# Shaping a nanobody against the ribonuclease P protein

The target is the protein component of ribonuclease P from Betaproteobacteria, part of the enzyme that matures transfer RNA.

Target sequence: MRTVRLTKPAQFEAVLAGGRRTGSRCFLARALPNAGAGPRLGLIVGKKVAPRAVDRNRVRRLVRIVHRQLAVELDALDVVVQLRDSPRSRDNAALFKELQELLRGLLTSGGT

Starting nanobody: QVQLVETGGGLVQAGGSLRLSCVASGGTSGILTIGWFRQAPGKERDFVAGINLRVGTTYYQDSVKGRFTISRDNAKNTVYLQMNSLKPEDTAVYYCKAIYYDSSTPYPFAKVWGRGTLVTVSS

This is the structural model for those sequences.
């Protein structure tokens, strides 16, 4: 499975400015079509929302796992996932399900 | 439906240049991206360069950076691939691919390919 991380500020800026948005309780996601450069993932997991490193690392790992599992469906998309609320009240199974629904939401029609 | 036609292929000496055109028709206002791919004999179809038409962001495979340039002419619904400093390794059938929004389906990103244009680079 071929996934690539977004690492440059301009890559993030393009997705955040122009990408289609979907949200969940703890996360915001944006996706921008990249014309077939392959599935790419950027993460924004800040200390303000998750002060403990263990929580930030847990979130990063779960997002990467879900993104990899959906990479075929998310082919040709640059995706940025941002943590926007504390993950403390959610165990791994709950966050995993939330992230699956979030990323699949990028694939549905954006009519509403 | 979106349709794509590639033109501009041909035979060229190593070090030479060609410009490929991808002309889009049908429902073109919904096109989000145009990408160029190439397939050499016995190989898989590989990404070359692409453009997101809404944002203007361009993408290049490392092997073509600095030699190939993607651009567009919105009035003609055409995306160009300018190929400079061509090498025998660039010999392939070149295809354009569109990703477009199709409001008639629950999946927002429909895909279509052109028929391809042959580029042959001789040494």
């Amino acid at each position: 499975m071929r996934t690539v991380r977004l690492t440059k500020p301009a890559q993030f800026e393009a997705v955040l400015a122009g990408g289609r948005r979907t949200g969940s309780r703890c996360f915001l996601a944006r996706a921008l079509p990249n014309a077939g450069a392959g599935p790419r993932l950027g993460l924004i997991v800040g200390k303000k929302v998750a002060p403990r490193a263990v929580d930030r690392n847990r979130v990063r790992r779960l997002v990467r796992i879900v993104h990899r599992q959906l990479a075929v469906e998310l082919d040709a998309l640059d995706v940025v996932v941002q943590l926007r609320d504390s993950p403390r009240s959610r165990d791994n199974a709950a966050l995993f399900k939330e992230l699956q629904e979030l990323l699949r939401g990028l694939l549905t029609s954006g009519g509403t | 439906q979106v349709q794509l036609v590639e033109t501009g292929g041909g035979l060229v000496q190593a070090g030479g240049s060609l410009r490929l055109s991808c002309v889009a028709s049908g429902g073109t206002s919904g096109i989000l991206t145009i990408g160029w791919f190439r397939q050499a004999p016995g190989k898989e179809r590989d990404f070359v360069a692409g453009i997101n038409l809404r944002v203007g962001t361009t993408y290049y495979q490392d092997s073509v950076k600095g030699r190939f340039t993607i651009s567009r002419d919105n009035a003609k619904n055409t995306v160009y691939l300018q190929m400079n400093s061509l090498k025998p390794e660039d010999t392939a059938v070149y295809y354009c691919k569109a990703i477009y929004y199709d409001s008639s389906t629950p999946y927002p990103f429909a895909k279509v390919w052109g028929r391809g244009t042959l580029v042959t680079v001789s040494s």

The site centres on a target strand, A31 to P33, and the loop that follows, N34 to A37. Nearby lie R20, L77 and the C-terminal stretch from L106 onward. Numbering runs sequentially along each chain, with no antibody scheme. Every structure and binding effect here is computed rather than measured.

## Design 1: T33M + Y101L + Y107L

In the nanobody, T33 of CDR1 packs against target P33 and A35, while in CDR3, Y101 grazes target S109 and Y107 rests on target L107. Predicted affinity falls sharply, and the starting design stays. No reliable pose emerges, and the blame cannot be divided among the substitutions.

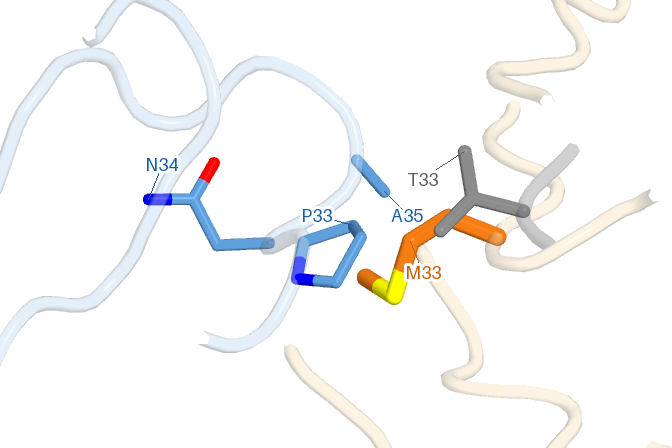
T33M beside target P33, N34 and A35, with the old side chain gray, the new one orange and target residues blue. Each close-up shows one of several predicted models, with close polar atoms joined by dashes; the description keeps to bonds found in a majority of the models.

## Design 2: L32Y

Nanobody L32, in CDR1, only brushes target P33. Tyrosine brings a predicted gain, making this the best design so far. Y32 packs on that proline, plausibly because aromatic faces suit proline rings. Nanobody I99 also reaches target P33, although the salt bridge from nanobody K111 to target D75 disappears.

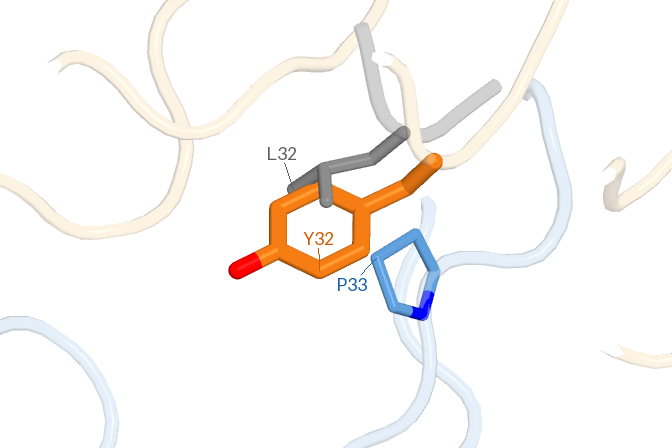
L32Y with target P33.

## Design 3: I51R + T105S + Y107T

These nanobody residues all make glancing contact: I51 of CDR2 with target A35, T105 with target S109, and Y107 with target L107 and S109. The variant is a better predicted binder, and all three substitutions carry forward. R51 remains marginal, S105 has no steady partner, and T107 forms a backbone hydrogen bond with target S109. That bond may help, but no substitution can be credited individually.

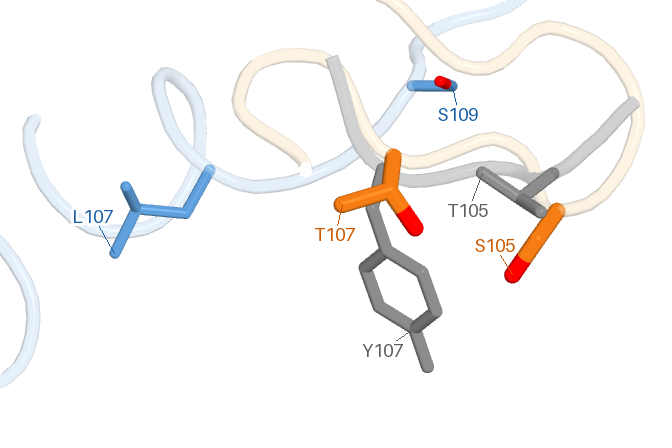
Y107T and T105S with target L107 and S109.

## Design 4: T33V + T57S + F109Y

Nanobody T33 sits on target P33 and A35, T57 of CDR2 skims target A14, and F109 of CDR3 covers target R20, A31, P33 and L77. The predicted loss is large, so design 3 stands. V33 and S57 keep the same partners, while Y109 trades target A31 for L107. Such modest changes in contact do not explain the drop.

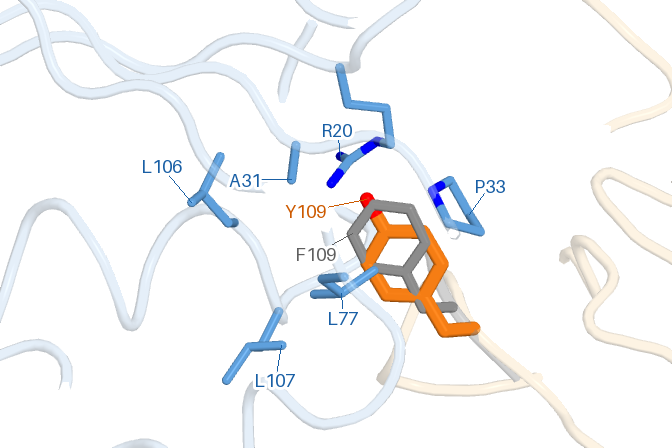
F109Y with target R20, A31, P33, L77, L106 and L107.

## Design 5: P106M

Nanobody P106, in CDR3, makes a backbone hydrogen bond with target S109. With methionine, predicted affinity is lower, and proline stays. M106 packs against that serine but loses the bond. In this arrangement of the loop, a long hydrophobic side chain seems to find little to bury itself against.

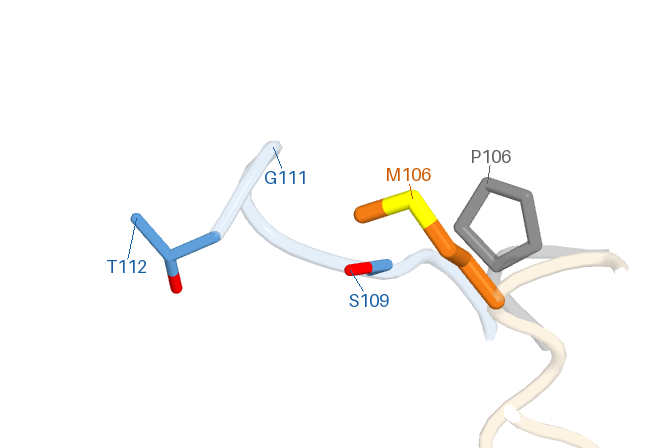
P106M with target S109, G111 and T112.

## Design 6: T33L + T57S + P108D

Nanobody T33 contacts target P33 and A35, T57 lies at the edge of target A14, and P108 packs against target R20 and L107 through S109. This combination is expected to be a much weaker binder and is dropped. It has no dependable pose. Crowding at position 33 or a charge replacing the packed proline could each be responsible.

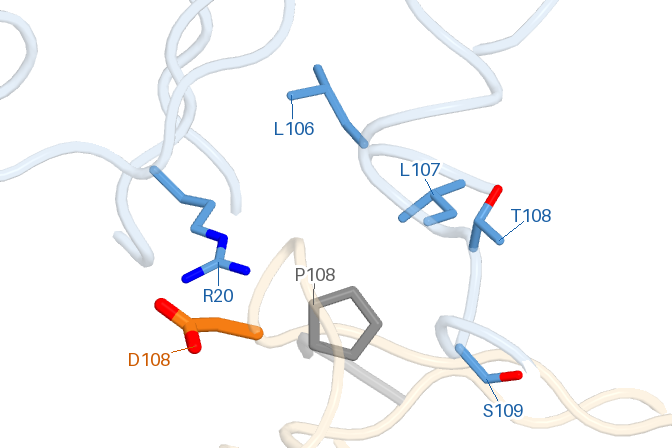
P108D with target R20, L106, L107, T108 and S109.

## Design 7: F109S

Nanobody F109 occupies the largely hydrophobic patch of target R20, A31, P33 and L77. Predicted affinity rises with serine, giving a new best design so far. The serine has no stable contact, but the interface rearranges. Nanobody Y101 now packs on target P33, Y59 hydrogen-bonds to that proline's backbone, and S104 pairs backbones with target G110. Some earlier contacts go, including the hydrogen bond from nanobody P106. Removing the ring probably lets CDR3 settle differently.

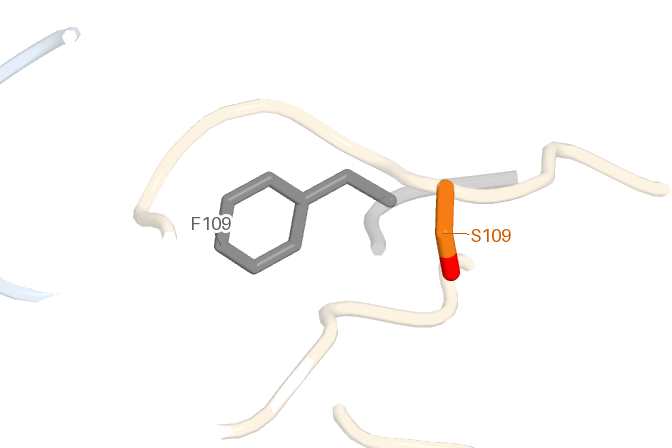
F109S, with the old binder superposed on the new pose and no target residue near enough to draw.

## Design 8: P106M

Nanobody P106 now lies against target R20, L106 and L107. This time methionine yields a predicted gain and is kept. M106 packs on target R20, A31, P33 and L77 and forms a backbone-to-backbone hydrogen bond with target L106, while nanobody S104 loses its bond to target G110. This is the very patch that F109 occupied in design 5, so the methionine likely pays off only once that space is free.

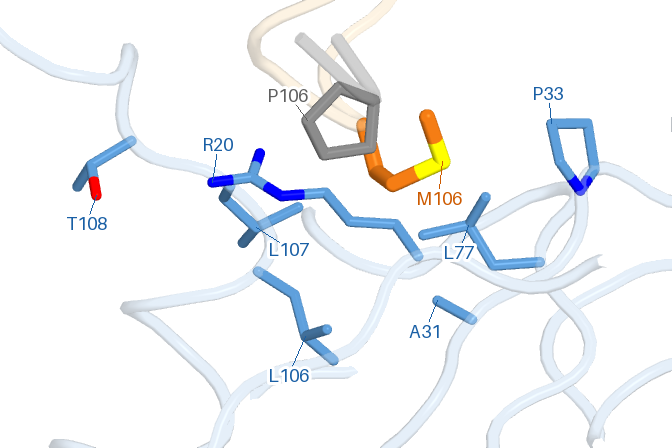
P106M with target R20, A31, P33, L77, L106, L107 and T108.

## Design 9: G50L

Nanobody G50, at the start of CDR2, makes slight contact with target A35. Leucine makes a far poorer predicted binder, and design 8 remains the best design so far. No convincing pose is found, which suggests that the side chain takes up room the target loop needs.

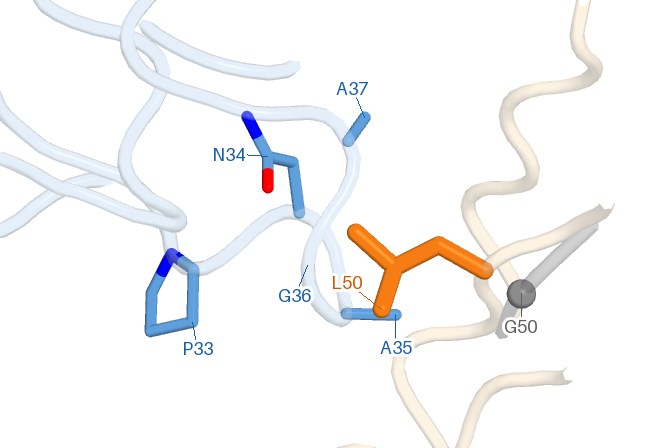
G50L, overlaid on the earlier design's pose, with target P33 through A37.

## Design 10: G35W

Nanobody G35, in CDR1, also just reaches target A35. Predicted affinity falls steeply with tryptophan, so glycine is retained. The complex cannot be modelled with confidence, probably because the indole fills the hollow that receives the target loop.

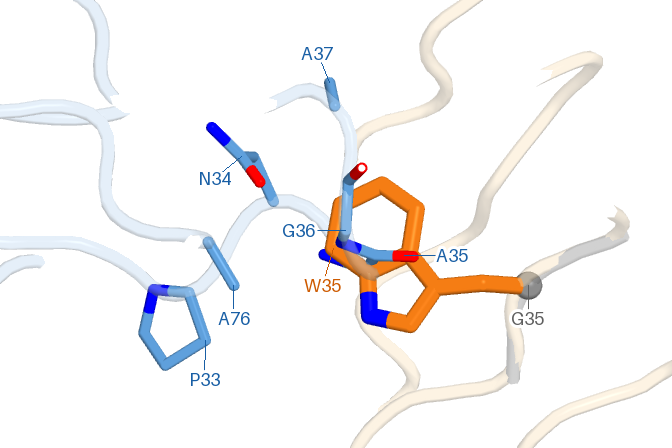
G35W, overlaid on the earlier design's pose, with target P33 through A37 and A76.

## Design 11: T33I

Here nanobody T33, still against target P33 and A35, changes alone. The result is a large predicted loss, and threonine stays. I33 keeps both partners, but framework F37 loses target G36, as though the loop were nudged outward. Methionine, valine and leucine also appeared in much poorer predicted binders, albeit alongside other substitutions. Since valine is about threonine's size, the hydroxyl may matter as well as the fit.

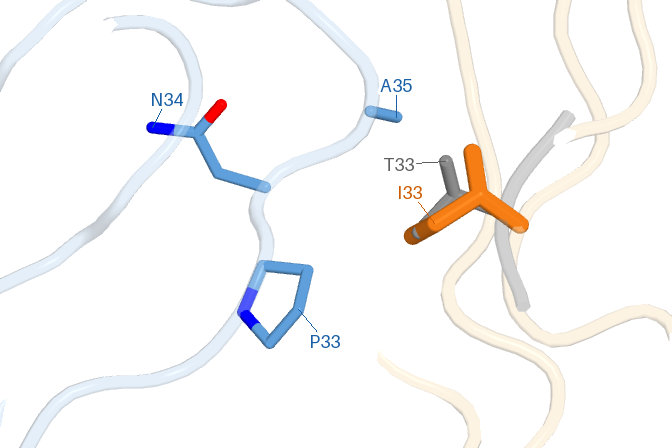
T33I with target P33, N34 and A35.

## Design 12: T107S

Nanobody T107 by now touches target L107 only lightly. Predicted affinity is essentially unchanged, and the substitution is not adopted. S107 packs on that leucine and nanobody S104 reaches target S109, to no clear benefit. The threonine's methyl group appears dispensable.

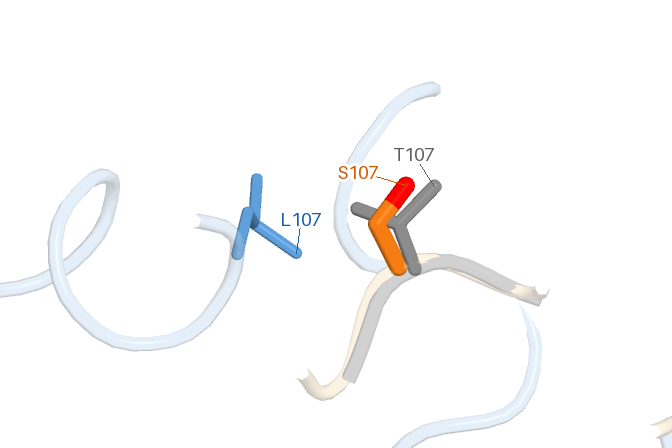
T107S with target L107.

## Design 13: Y101N

Nanobody Y101 packs against target P33. The asparagine variant is expected to be a far weaker binder and is set aside. N101 holds no steady contact, nanobody F47 loses target A35, and M106 loses its backbone bond to target L106. The aromatic ring probably both covers the proline and supports the surrounding interface.

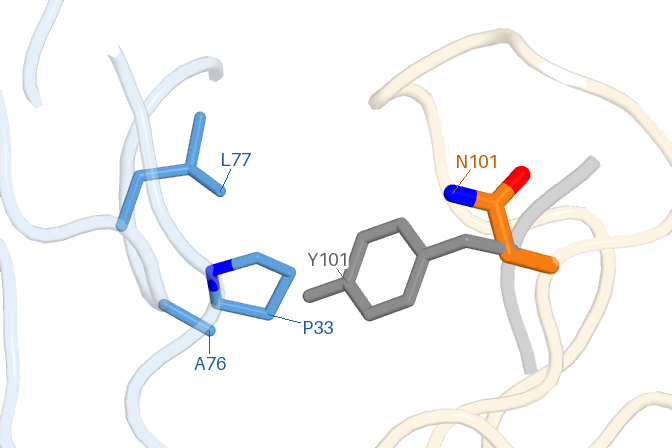
Y101N with target P33, A76 and L77.

## Design 14: G35N

Nanobody G35, at the fringe of target A35, now receives a modest polar side chain. Predicted affinity is much lower, and glycine again stays. As with tryptophan, there is no trustworthy pose. Two such different replacements point to a lack of space.

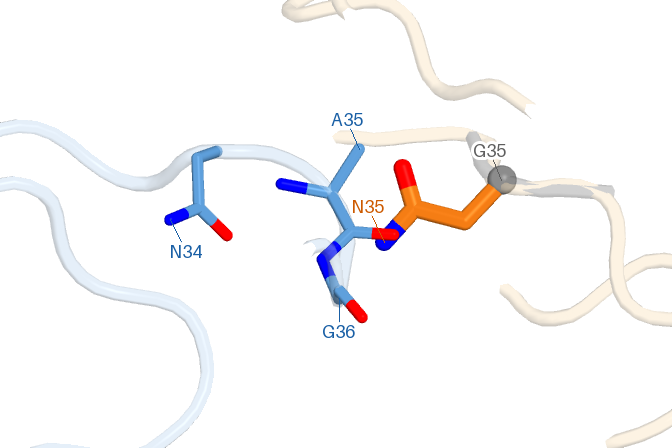
G35N, overlaid on the earlier design's pose, with target N34, A35 and G36.

## Design 15: G50T

Nanobody G50, grazing target A35, becomes a small branched residue. A large predicted loss follows, leaving design 8 in place. The pose is again unresolved, so even threonine seems too bulky here, though a need for glycine's backbone freedom is also possible.

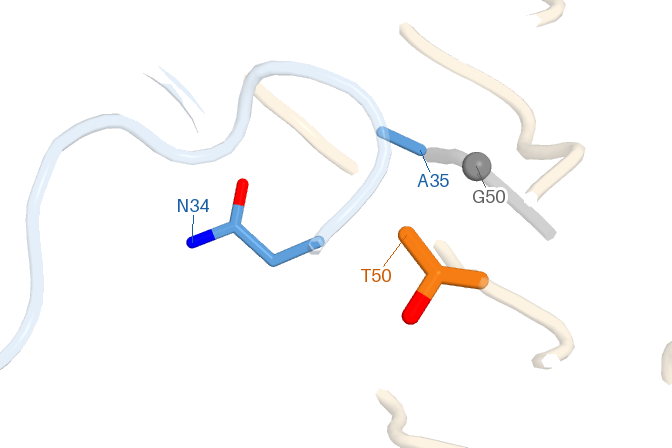
G50T with target N34 and A35.

## Design 16: S105G

Nanobody S105 packs on target T108. Glycine leaves predicted affinity about level, and serine is kept. G105 only skims target R20 and L106 through T108. Nanobody S104 gains a backbone bond with target S109 while M106 loses target A31, changes that may offset each other.

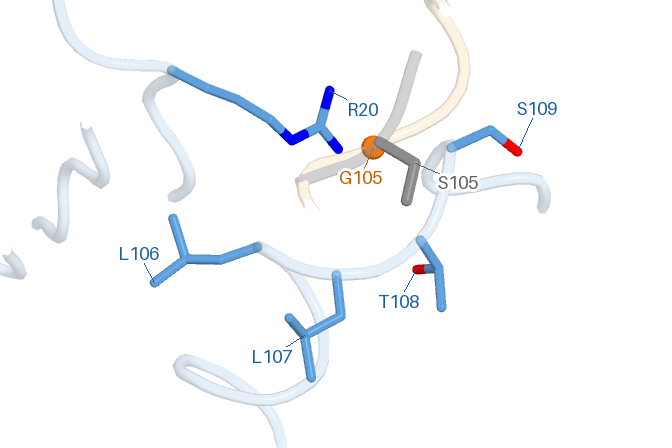
S105G with target R20, L106, L107, T108 and S109.

## What this target wants

The best design overall is design 8, carrying L32Y + I51R + T105S + P106M + Y107T + F109S. Its modelled interface is confident, and its predicted affinity is far higher than the starting nanobody's.

Final sequence: QVQLVETGGGLVQAGGSLRLSCVASGGTSGIYTIGWFRQAPGKERDFVAGRNLRVGTTYYQDSVKGRFTISRDNAKNTVYLQMNSLKPEDTAVYYCKAIYYDSSSMTPSAKVWGRGTLVTVSS

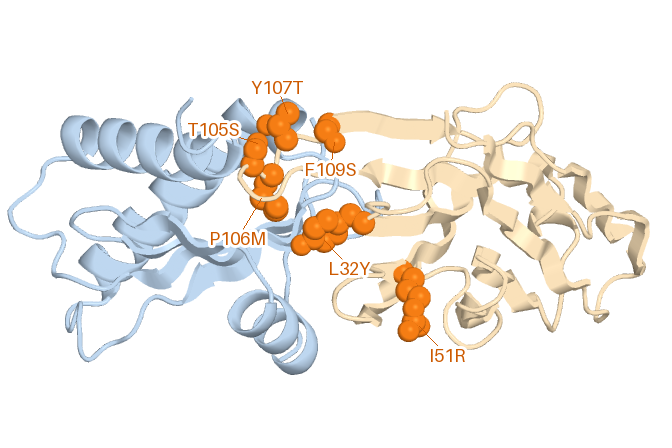
The final complex, with the target pale blue, the nanobody pale orange and side chains that differ from the start as orange spheres.

The predictions favor surrounding target P33 with aromatic rings at nanobody positions 32 and 101 and a threonine at 33. Nanobody N52 and Y59 hydrogen-bond to the proline's backbone, and framework F37 and F47 line the target loop that follows, though none of these was varied.

For the patch of target R20, A31, P33 and L77, the predictions favor a single hydrophobic occupant: methionine at nanobody 106, paired with a small serine at 109. Nanobody positions 105 and 107 tolerate the small alternatives tried.

The substitutions to avoid are hydrophobic replacements for nanobody T33, removal of the ring at 101, and side chains at G35 or G50. Those glycines hardly touch the target, yet the room they leave for target A35 appears essential to predicted binding.